Biochemist: The target is tRNA-specific adenosine deaminase: MNLEDSYDDNYFMKKALQEAEMALEKGEVPVGAVIVIDNRVIARGHNLTETLNDVTAHAEMQAITAAANFLGGKYLKNCTLYVTLEPCQMCAGALYWSQISNIVYGARDEDRGCIKLNTKLHPKTVMKGGIMAEEASNLLKQFFIQKRNLN

The starting minibinder is: DDEEEERLIREFRRLTERAEAYSRERLRIFKEGDSEENQRKMSEVGLQEGEVVYDAGLVKDKILALRAARAAQ

Folding the sequences together gives this model.
Amino acid sequence: MNLEDSYDDNYFMKKALQEAEMALEKGEVPVGAVIVIDNRVIARGHNLTETLNDVTAHAEMQAITAAANFLGGKYLKNCTLYVTLEPCQMCAGALYWSQISNIVYGARDEDRGCIKLNTKLHPKTVMKGGIMAEEASNLLKQFFIQKRNLN
Amino acid sequence: DDEEEERLIREFRRLTERAEAYSRERLRIFKEGDSEENQRKMSEVGLQEGEVVYDAGLVKDKILALRAARAAQ
């Protein structure tokens, strides 16, 4: 293993993708998220909207709540969110209030993603995308193919 | 020196392998079912994985510091 490449954005996005695969196995939209501080994954989440009967139970929302609980506080400064799909307007709003330092997403969401909707992030939040985007997109395609075949 | 760097590299590999073992254990518990007990076990194992990765990061920093010190000589 190249030492400088260990525990990079690809590593943590892979952890978010593992959460997305768990959602897929539950019949949920396969979106996963982890929150990291100092190379430590402190929170994990995946889409649970069908499981919890809660349209707001997105991967990001689960991860934010878990991270706040781990830290014993409501702000996520110095934390990085890794999420397999571009956050929607709702989740971008939650991330704004959390004051999270970094957001790294996988696949773009051209329909409901916060970028197209011009949703504001906290001024100090840095966002980037495209990390393992193809892998993230393939999971989403797999879900919608499986959903059509079940119907 | 070289001996210290080799020792740190072995420790880094040991910690990385342990982190991967926790990752596999978390997945195994997930596949056993979504019981409340299994959810608690998954959370605990996930935090243990995070601790080991944090420790591996500290060892990584030591290795990089040694390499930087040699480059400055």

Every structure and every verdict on binding here comes from computation, not from experiment.

What does changing the binder's phenylalanine 30 to tyrosine do?

Structural biologist: Predicted affinity falls. From helix 1, Phe30 rests against the target's Met22, Glu25 and Lys26. Tyrosine keeps the Met22 contact and hydrogen bonds to Glu25 and the Met22 backbone, but no longer lies against Lys26. The polar bonds apparently don't repay the lost packing, so the starting design remains the parent.

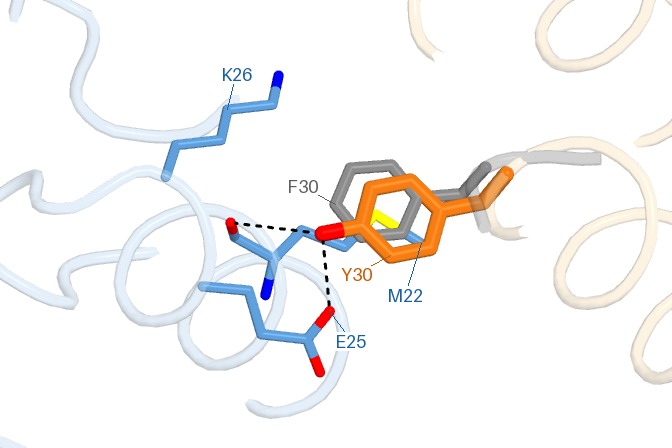
Phenylalanine 30 to tyrosine, with the old side chain gray, the new one orange, and the target's Met22, Glu25 and Lys26 blue. In every panel, a dashed line is a polar contact in that particular model; the text follows the consensus of the predictions, so the two can differ.

Biochemist: And arginine 26 to tyrosine, a turn earlier in that helix?

Structural biologist: Predicted affinity rises. The binder's Arg26 forms a salt bridge with target Glu19, but also presses against target Arg44, another positive charge. Tyrosine hydrogen bonds to Glu19 and lays its ring against Arg44 and target Met22. It probably helps by removing repulsion while covering more surface. This mutant becomes the parent.

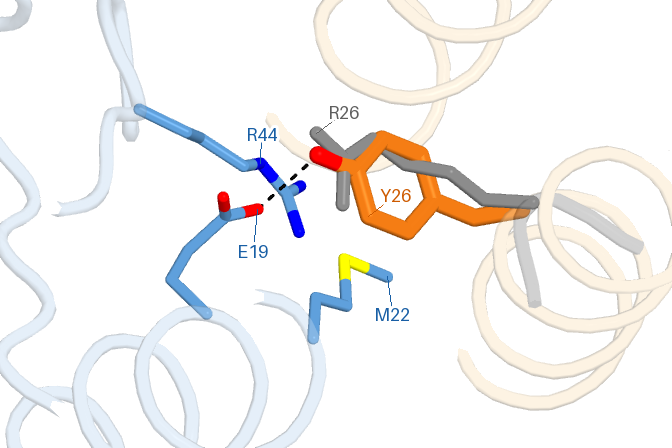
Arginine 26 to tyrosine, beside the target's Glu19, Met22 and Arg44.

Biochemist: What about phenylalanine 12 to asparagine?

Structural biologist: That mutant scores below the parent. Phe12, early in helix 1, nestles against the target's Leu3 and Tyr7, whereas asparagine only grazes target Met1 and Leu3. A small polar group seems a poor cover for this greasy patch, even with extra packing farther along the helix. Phe12 stays.

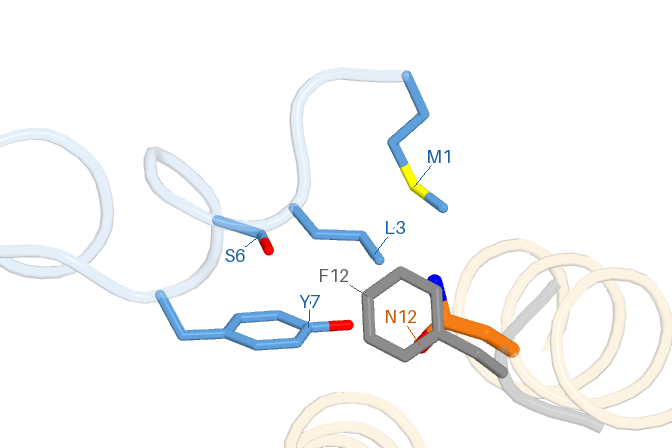
Phenylalanine 12 to asparagine, with the target's Met1, Leu3, Ser6 and Tyr7.

Biochemist: In helix 2, how does isoleucine 63 to threonine fare?

Structural biologist: Predicted affinity is far lower. Ile63 sits against the target's Leu3, and threonine would offer a smaller, more polar surface there. That may weaken the hydrophobic cluster, but the mutant can't be placed reliably on the target, so its contacts are unknown. The parent keeps isoleucine.

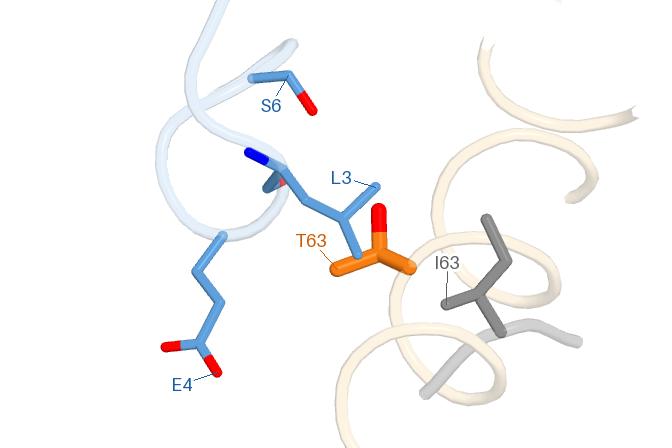
Isoleucine 63 to threonine, overlaid on the parent's pose near the target's Leu3, Glu4 and Ser6.

Biochemist: Suppose phenylalanine 12 to histidine, valine 53 to alanine and isoleucine 63 to valine come together?

Structural biologist: Predicted affinity falls steeply. His12 still meets target Leu3 but loses target Tyr7. Ala53 makes a backbone hydrogen bond to Tyr7 in place of valine's packing, and Val63 hardly reaches Leu3. Some contacts appear elsewhere, while hydrogen bonds from the binder's Thr16 and Ser23 vanish. Thinning the hydrophobic cluster is the likely cost, though no single change can be blamed. None is kept.

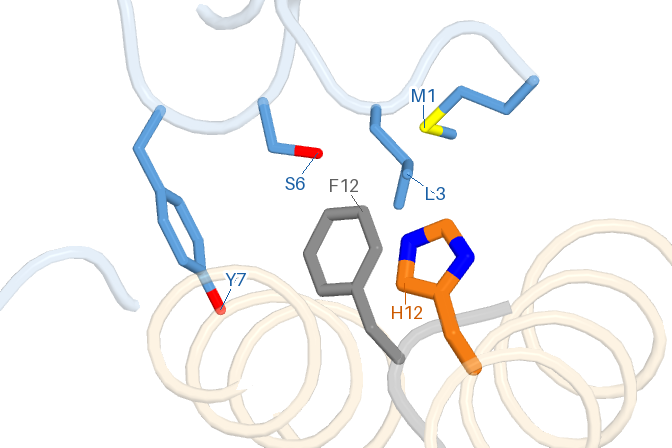
Phenylalanine 12 to histidine, near the target's Met1, Leu3, Ser6 and Tyr7.

Biochemist: What happens with tyrosine 26 to phenylalanine?

Structural biologist: It scores below the parent. The ring still lies against the target's Met22 and Arg44, but without a hydroxyl it cannot hydrogen bond to target Glu19. The binder also loses Lys31's salt bridge to target Glu25 and Gly46's backbone bond to Arg44. This suggests that the hydroxyl matters as well as the ring, and Tyr26 stays.

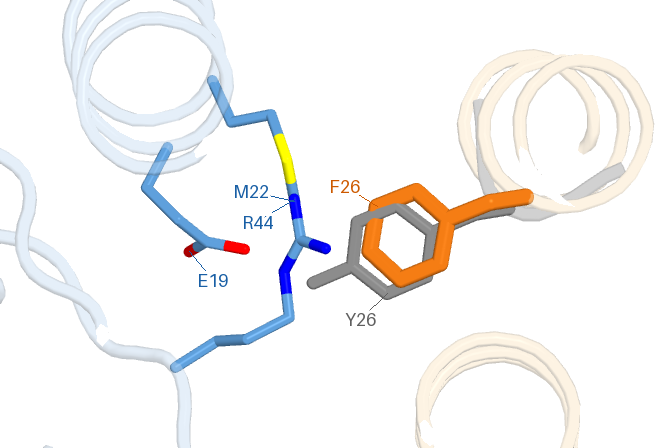
Tyrosine 26 to phenylalanine, with the target's Glu19, Met22 and Arg44.

Biochemist: And methionine 42 to phenylalanine, in helix 2?

Structural biologist: Predicted affinity is much lower, so methionine remains. Both side chains contact the target's Met22. Nearby, target Lys26 gains packing from the binder's Phe30 and loses its salt bridge to the binder's Asp34. A rigid ring may fit less easily than flexible methionine, but the contacts don't account for so large a drop.

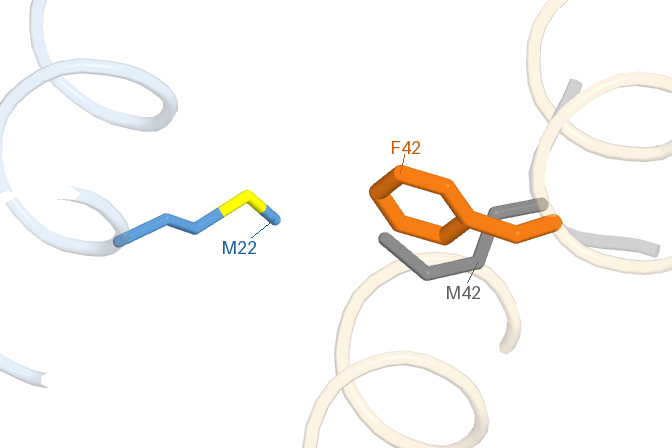
Methionine 42 to phenylalanine, next to the target's Met22.

Biochemist: How about aspartate 34 to isoleucine, in the loop between the helices?

Structural biologist: Predicted affinity falls. Asp34 pairs its negative charge with the target's Lys26. Isoleucine can lean on that lysine but cannot complement its charge, which probably explains the loss. The parent is unchanged.

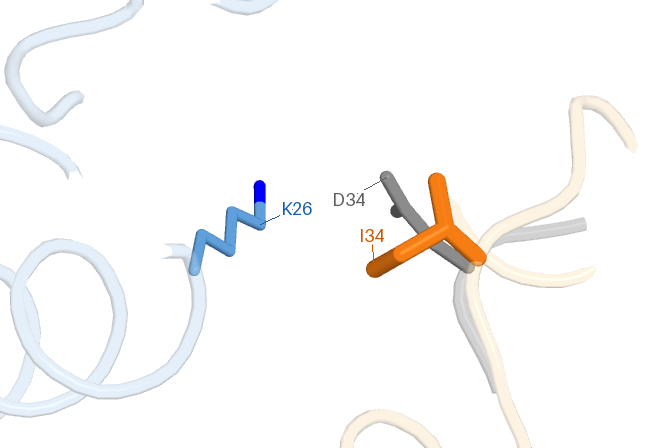
Aspartate 34 to isoleucine, beside the target's Lys26.

Biochemist: What does tyrosine 54 to histidine do?

Structural biologist: This mutant scores above the parent. Tyr54, on helix 2, rests against the target's Asp38 and Arg40. Histidine keeps the Arg40 contact and hydrogen bonds to the Asp38 backbone, while the binder's Val53 picks up target Asn39. A compact ring with polar nitrogens seems better matched to this polar stretch of loop and strand. His54 is carried forward.

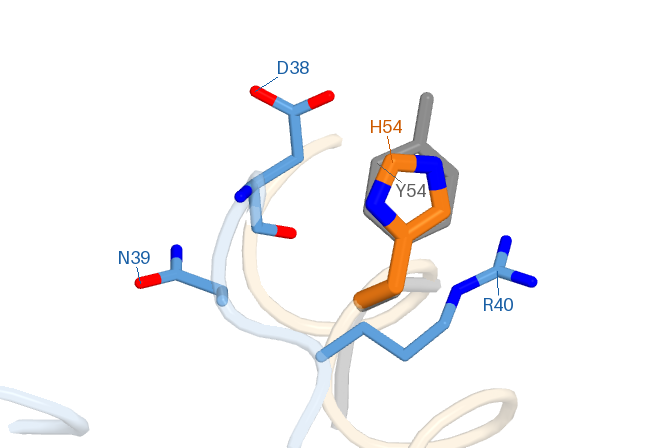
Tyrosine 54 to histidine, with the target's Asp38, Asn39 and Arg40.

Biochemist: Back on helix 1, what about arginine 13 to tyrosine?

Structural biologist: Predicted affinity is about the same. Arginine merely brushes the target's Met1, and tyrosine only skims Met1, Asn2 and Leu3. The binder's Phe12 gains contact with target Ser6 as its Leu64 loses target Leu3. The position looks peripheral, and Arg13 stays.

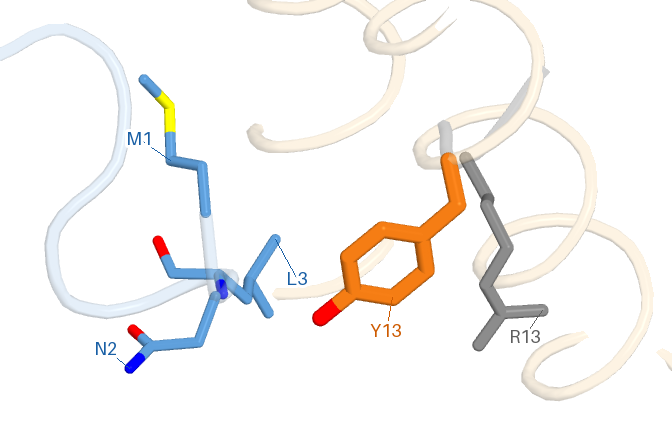
Arginine 13 to tyrosine, near the target's Met1, Asn2 and Leu3.

Biochemist: And threonine 16 to aspartate?

Structural biologist: It scores roughly level with the parent. Either residue hydrogen bonds from helix 1 to the target's Tyr7, so aspartate appears to do threonine's job. A bond from the binder's Glu49 to target Tyr11 disappears without evident cost. The change isn't adopted from this mutant.

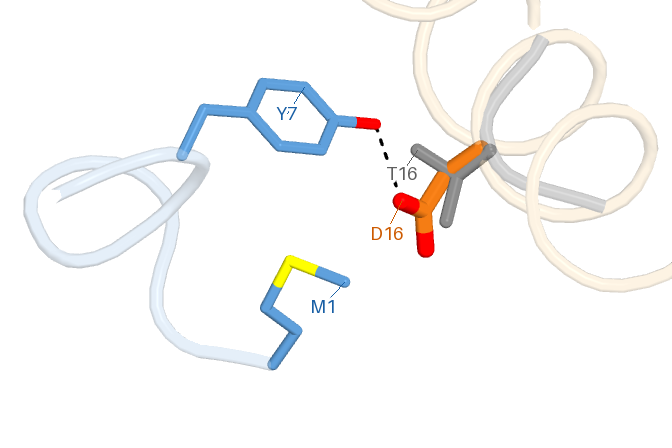
Threonine 16 to aspartate, with the target's Met1 and Tyr7.

Biochemist: How does alanine 19 to phenylalanine turn out?

Structural biologist: Predicted affinity falls sharply. Ala19, on helix 1, makes only glancing contact with the target's Tyr7. There may be no room for a large ring there, but the mutant has no trustworthy bound arrangement, so crowding is only a guess. Alanine is retained.

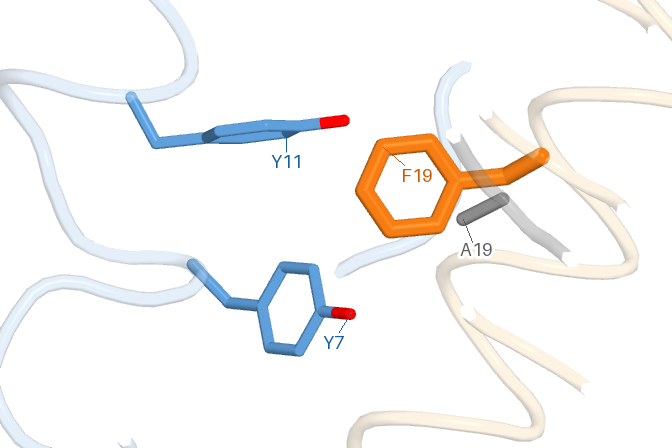
Alanine 19 to phenylalanine, beside the target's Tyr7 and Tyr11.

Biochemist: What about glycine 46 to threonine, in helix 2?

Structural biologist: Predicted affinity holds about steady. Glycine hydrogen bonds to the target's Arg44 through its backbone. Threonine also bonds to Arg44, and adds packing against it and target Val41. However, the binder's Lys31, Met42 and Val53 lose their respective contacts with target Glu25, Met22 and Tyr11. Gains and losses may cancel, and the parent stands.

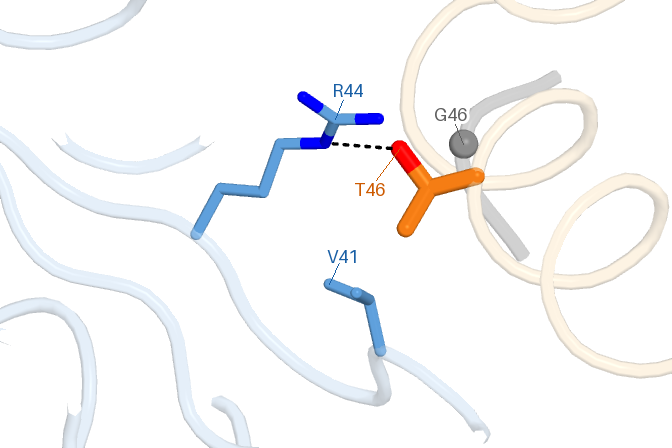
Glycine 46 to threonine, with the target's Val41 and Arg44.

Biochemist: And arginine 13 to glutamine?

Structural biologist: The mutant scores about even with the parent and isn't kept. Arginine's faint touch on target Met1 gives way to no lasting contact at all. Together with the tyrosine result, that suggests this side chain contributes little to the interface.

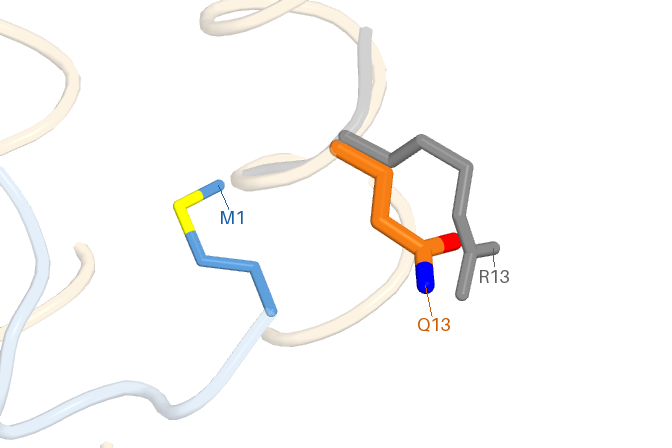
Arginine 13 to glutamine, near the target's Met1.

Biochemist: What comes of combining threonine 16 to aspartate, serine 23 to asparagine and glycine 46 to tyrosine?

Structural biologist: Predicted affinity is higher, and all three changes enter the parent. On helix 1, Asp16 and Asn23 preserve the hydrogen bonds to the target's Tyr7 and Lys15. Where glycine offers only a backbone bond, Tyr46 spreads over the target strand at Ile42, Ala43 and Arg44, and bonds to the Arg44 backbone. The binder's Tyr26 gains a hydrogen bond to Arg44, while its Glu49 lets go of Arg44 and target Tyr11. Covering the strand is a plausible source of the gain, since Asp16 alone is neutral, but nothing separates Tyr46 from its companions.

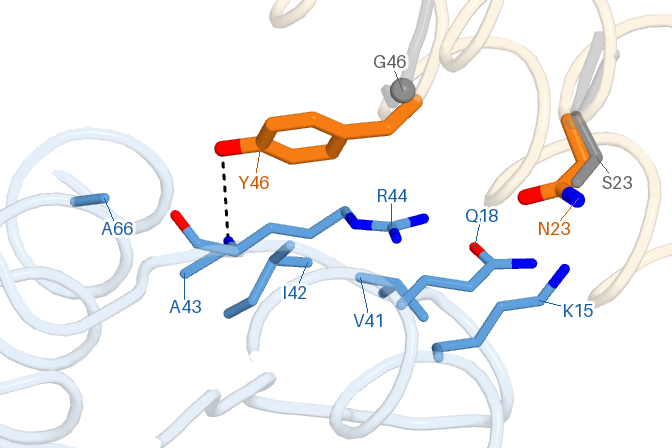
Glycine 46 to tyrosine and serine 23 to asparagine, with target residues including Lys15, Ile42, Ala43 and Arg44.

Biochemist: What comes of combining tyrosine 46 to arginine, glutamate 51 to leucine and histidine 54 to phenylalanine?

Structural biologist: That mutant scores far below the parent and is set aside. In the parent's helix 2, Tyr46 covers the target strand, Glu51 forms a salt bridge with target Arg40, and His54 hydrogen bonds to Arg40 and the target's Asp38 backbone. The mutant's placement is too uncertain to show new contacts. Leucine and phenylalanine side chains cannot make those polar bonds, and arginine could repel target Arg44, but their shares of the loss are unknown.

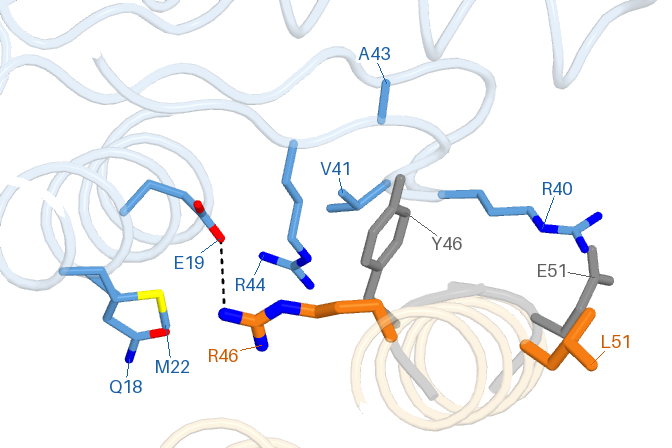
Tyrosine 46 to arginine and glutamate 51 to leucine, with target residues including Arg40, Val41, Ala43 and Arg44.

Biochemist: Which design is best overall?

Structural biologist: The one carrying threonine 16 to aspartate, serine 23 to asparagine, arginine 26 to tyrosine, glycine 46 to tyrosine and tyrosine 54 to histidine. Its predicted affinity is far higher than the starting design's, and its interface is modelled with confidence.

Its sequence is: DDEEEERLIREFRRLDERAEAYNREYLRIFKEGDSEENQRKMSEVYLQEGEVVHDAGLVKDKILALRAARAAQ

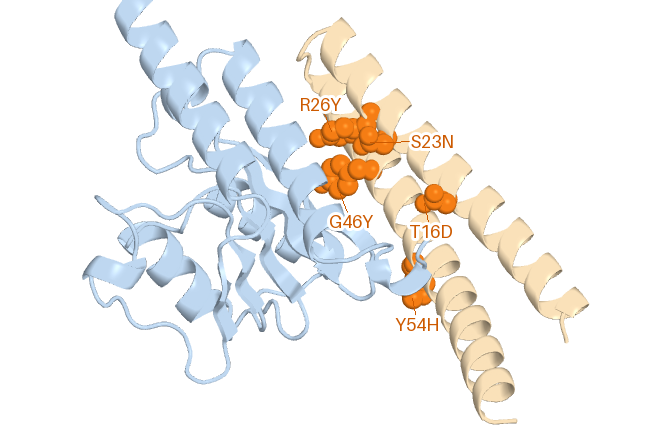
The whole final complex, with the target pale blue, the binder pale orange, and side chains that differ from the start as orange spheres.

Biochemist: So what does this target want from a binder?

Structural biologist: The predictions favor generous hydrophobic cover for the target's Leu3 and Tyr7, supplied by the binder's Phe12, Val53, Ile63 and Leu64. Nearby, they accept threonine or aspartate as a hydrogen-bonding partner at binder position 16, and prefer alanine to a bulky ring at 19.

Around target Met22, they favor the binder's Phe30 and Met42, plus Tyr26, whose hydroxyl can reach target Glu19. The binder's Lys31, Asp34, Glu49 and Glu51 offer opposite charges to the target's Glu25, Lys26, Lys15 and Arg40, respectively. Along the target's stretch from Asp38 to Arg44, they favor a small polar ring at binder position 54, and tyrosine at 46, at least alongside Asp16 and Asn23.

They argue against smaller or more polar residues at binder positions 12 and 63, a hydroxyl on the ring at 30, phenylalanine at 42, losing the charge at 34, and probably positive charge beside target Arg44. Binder position 13 appears free to vary.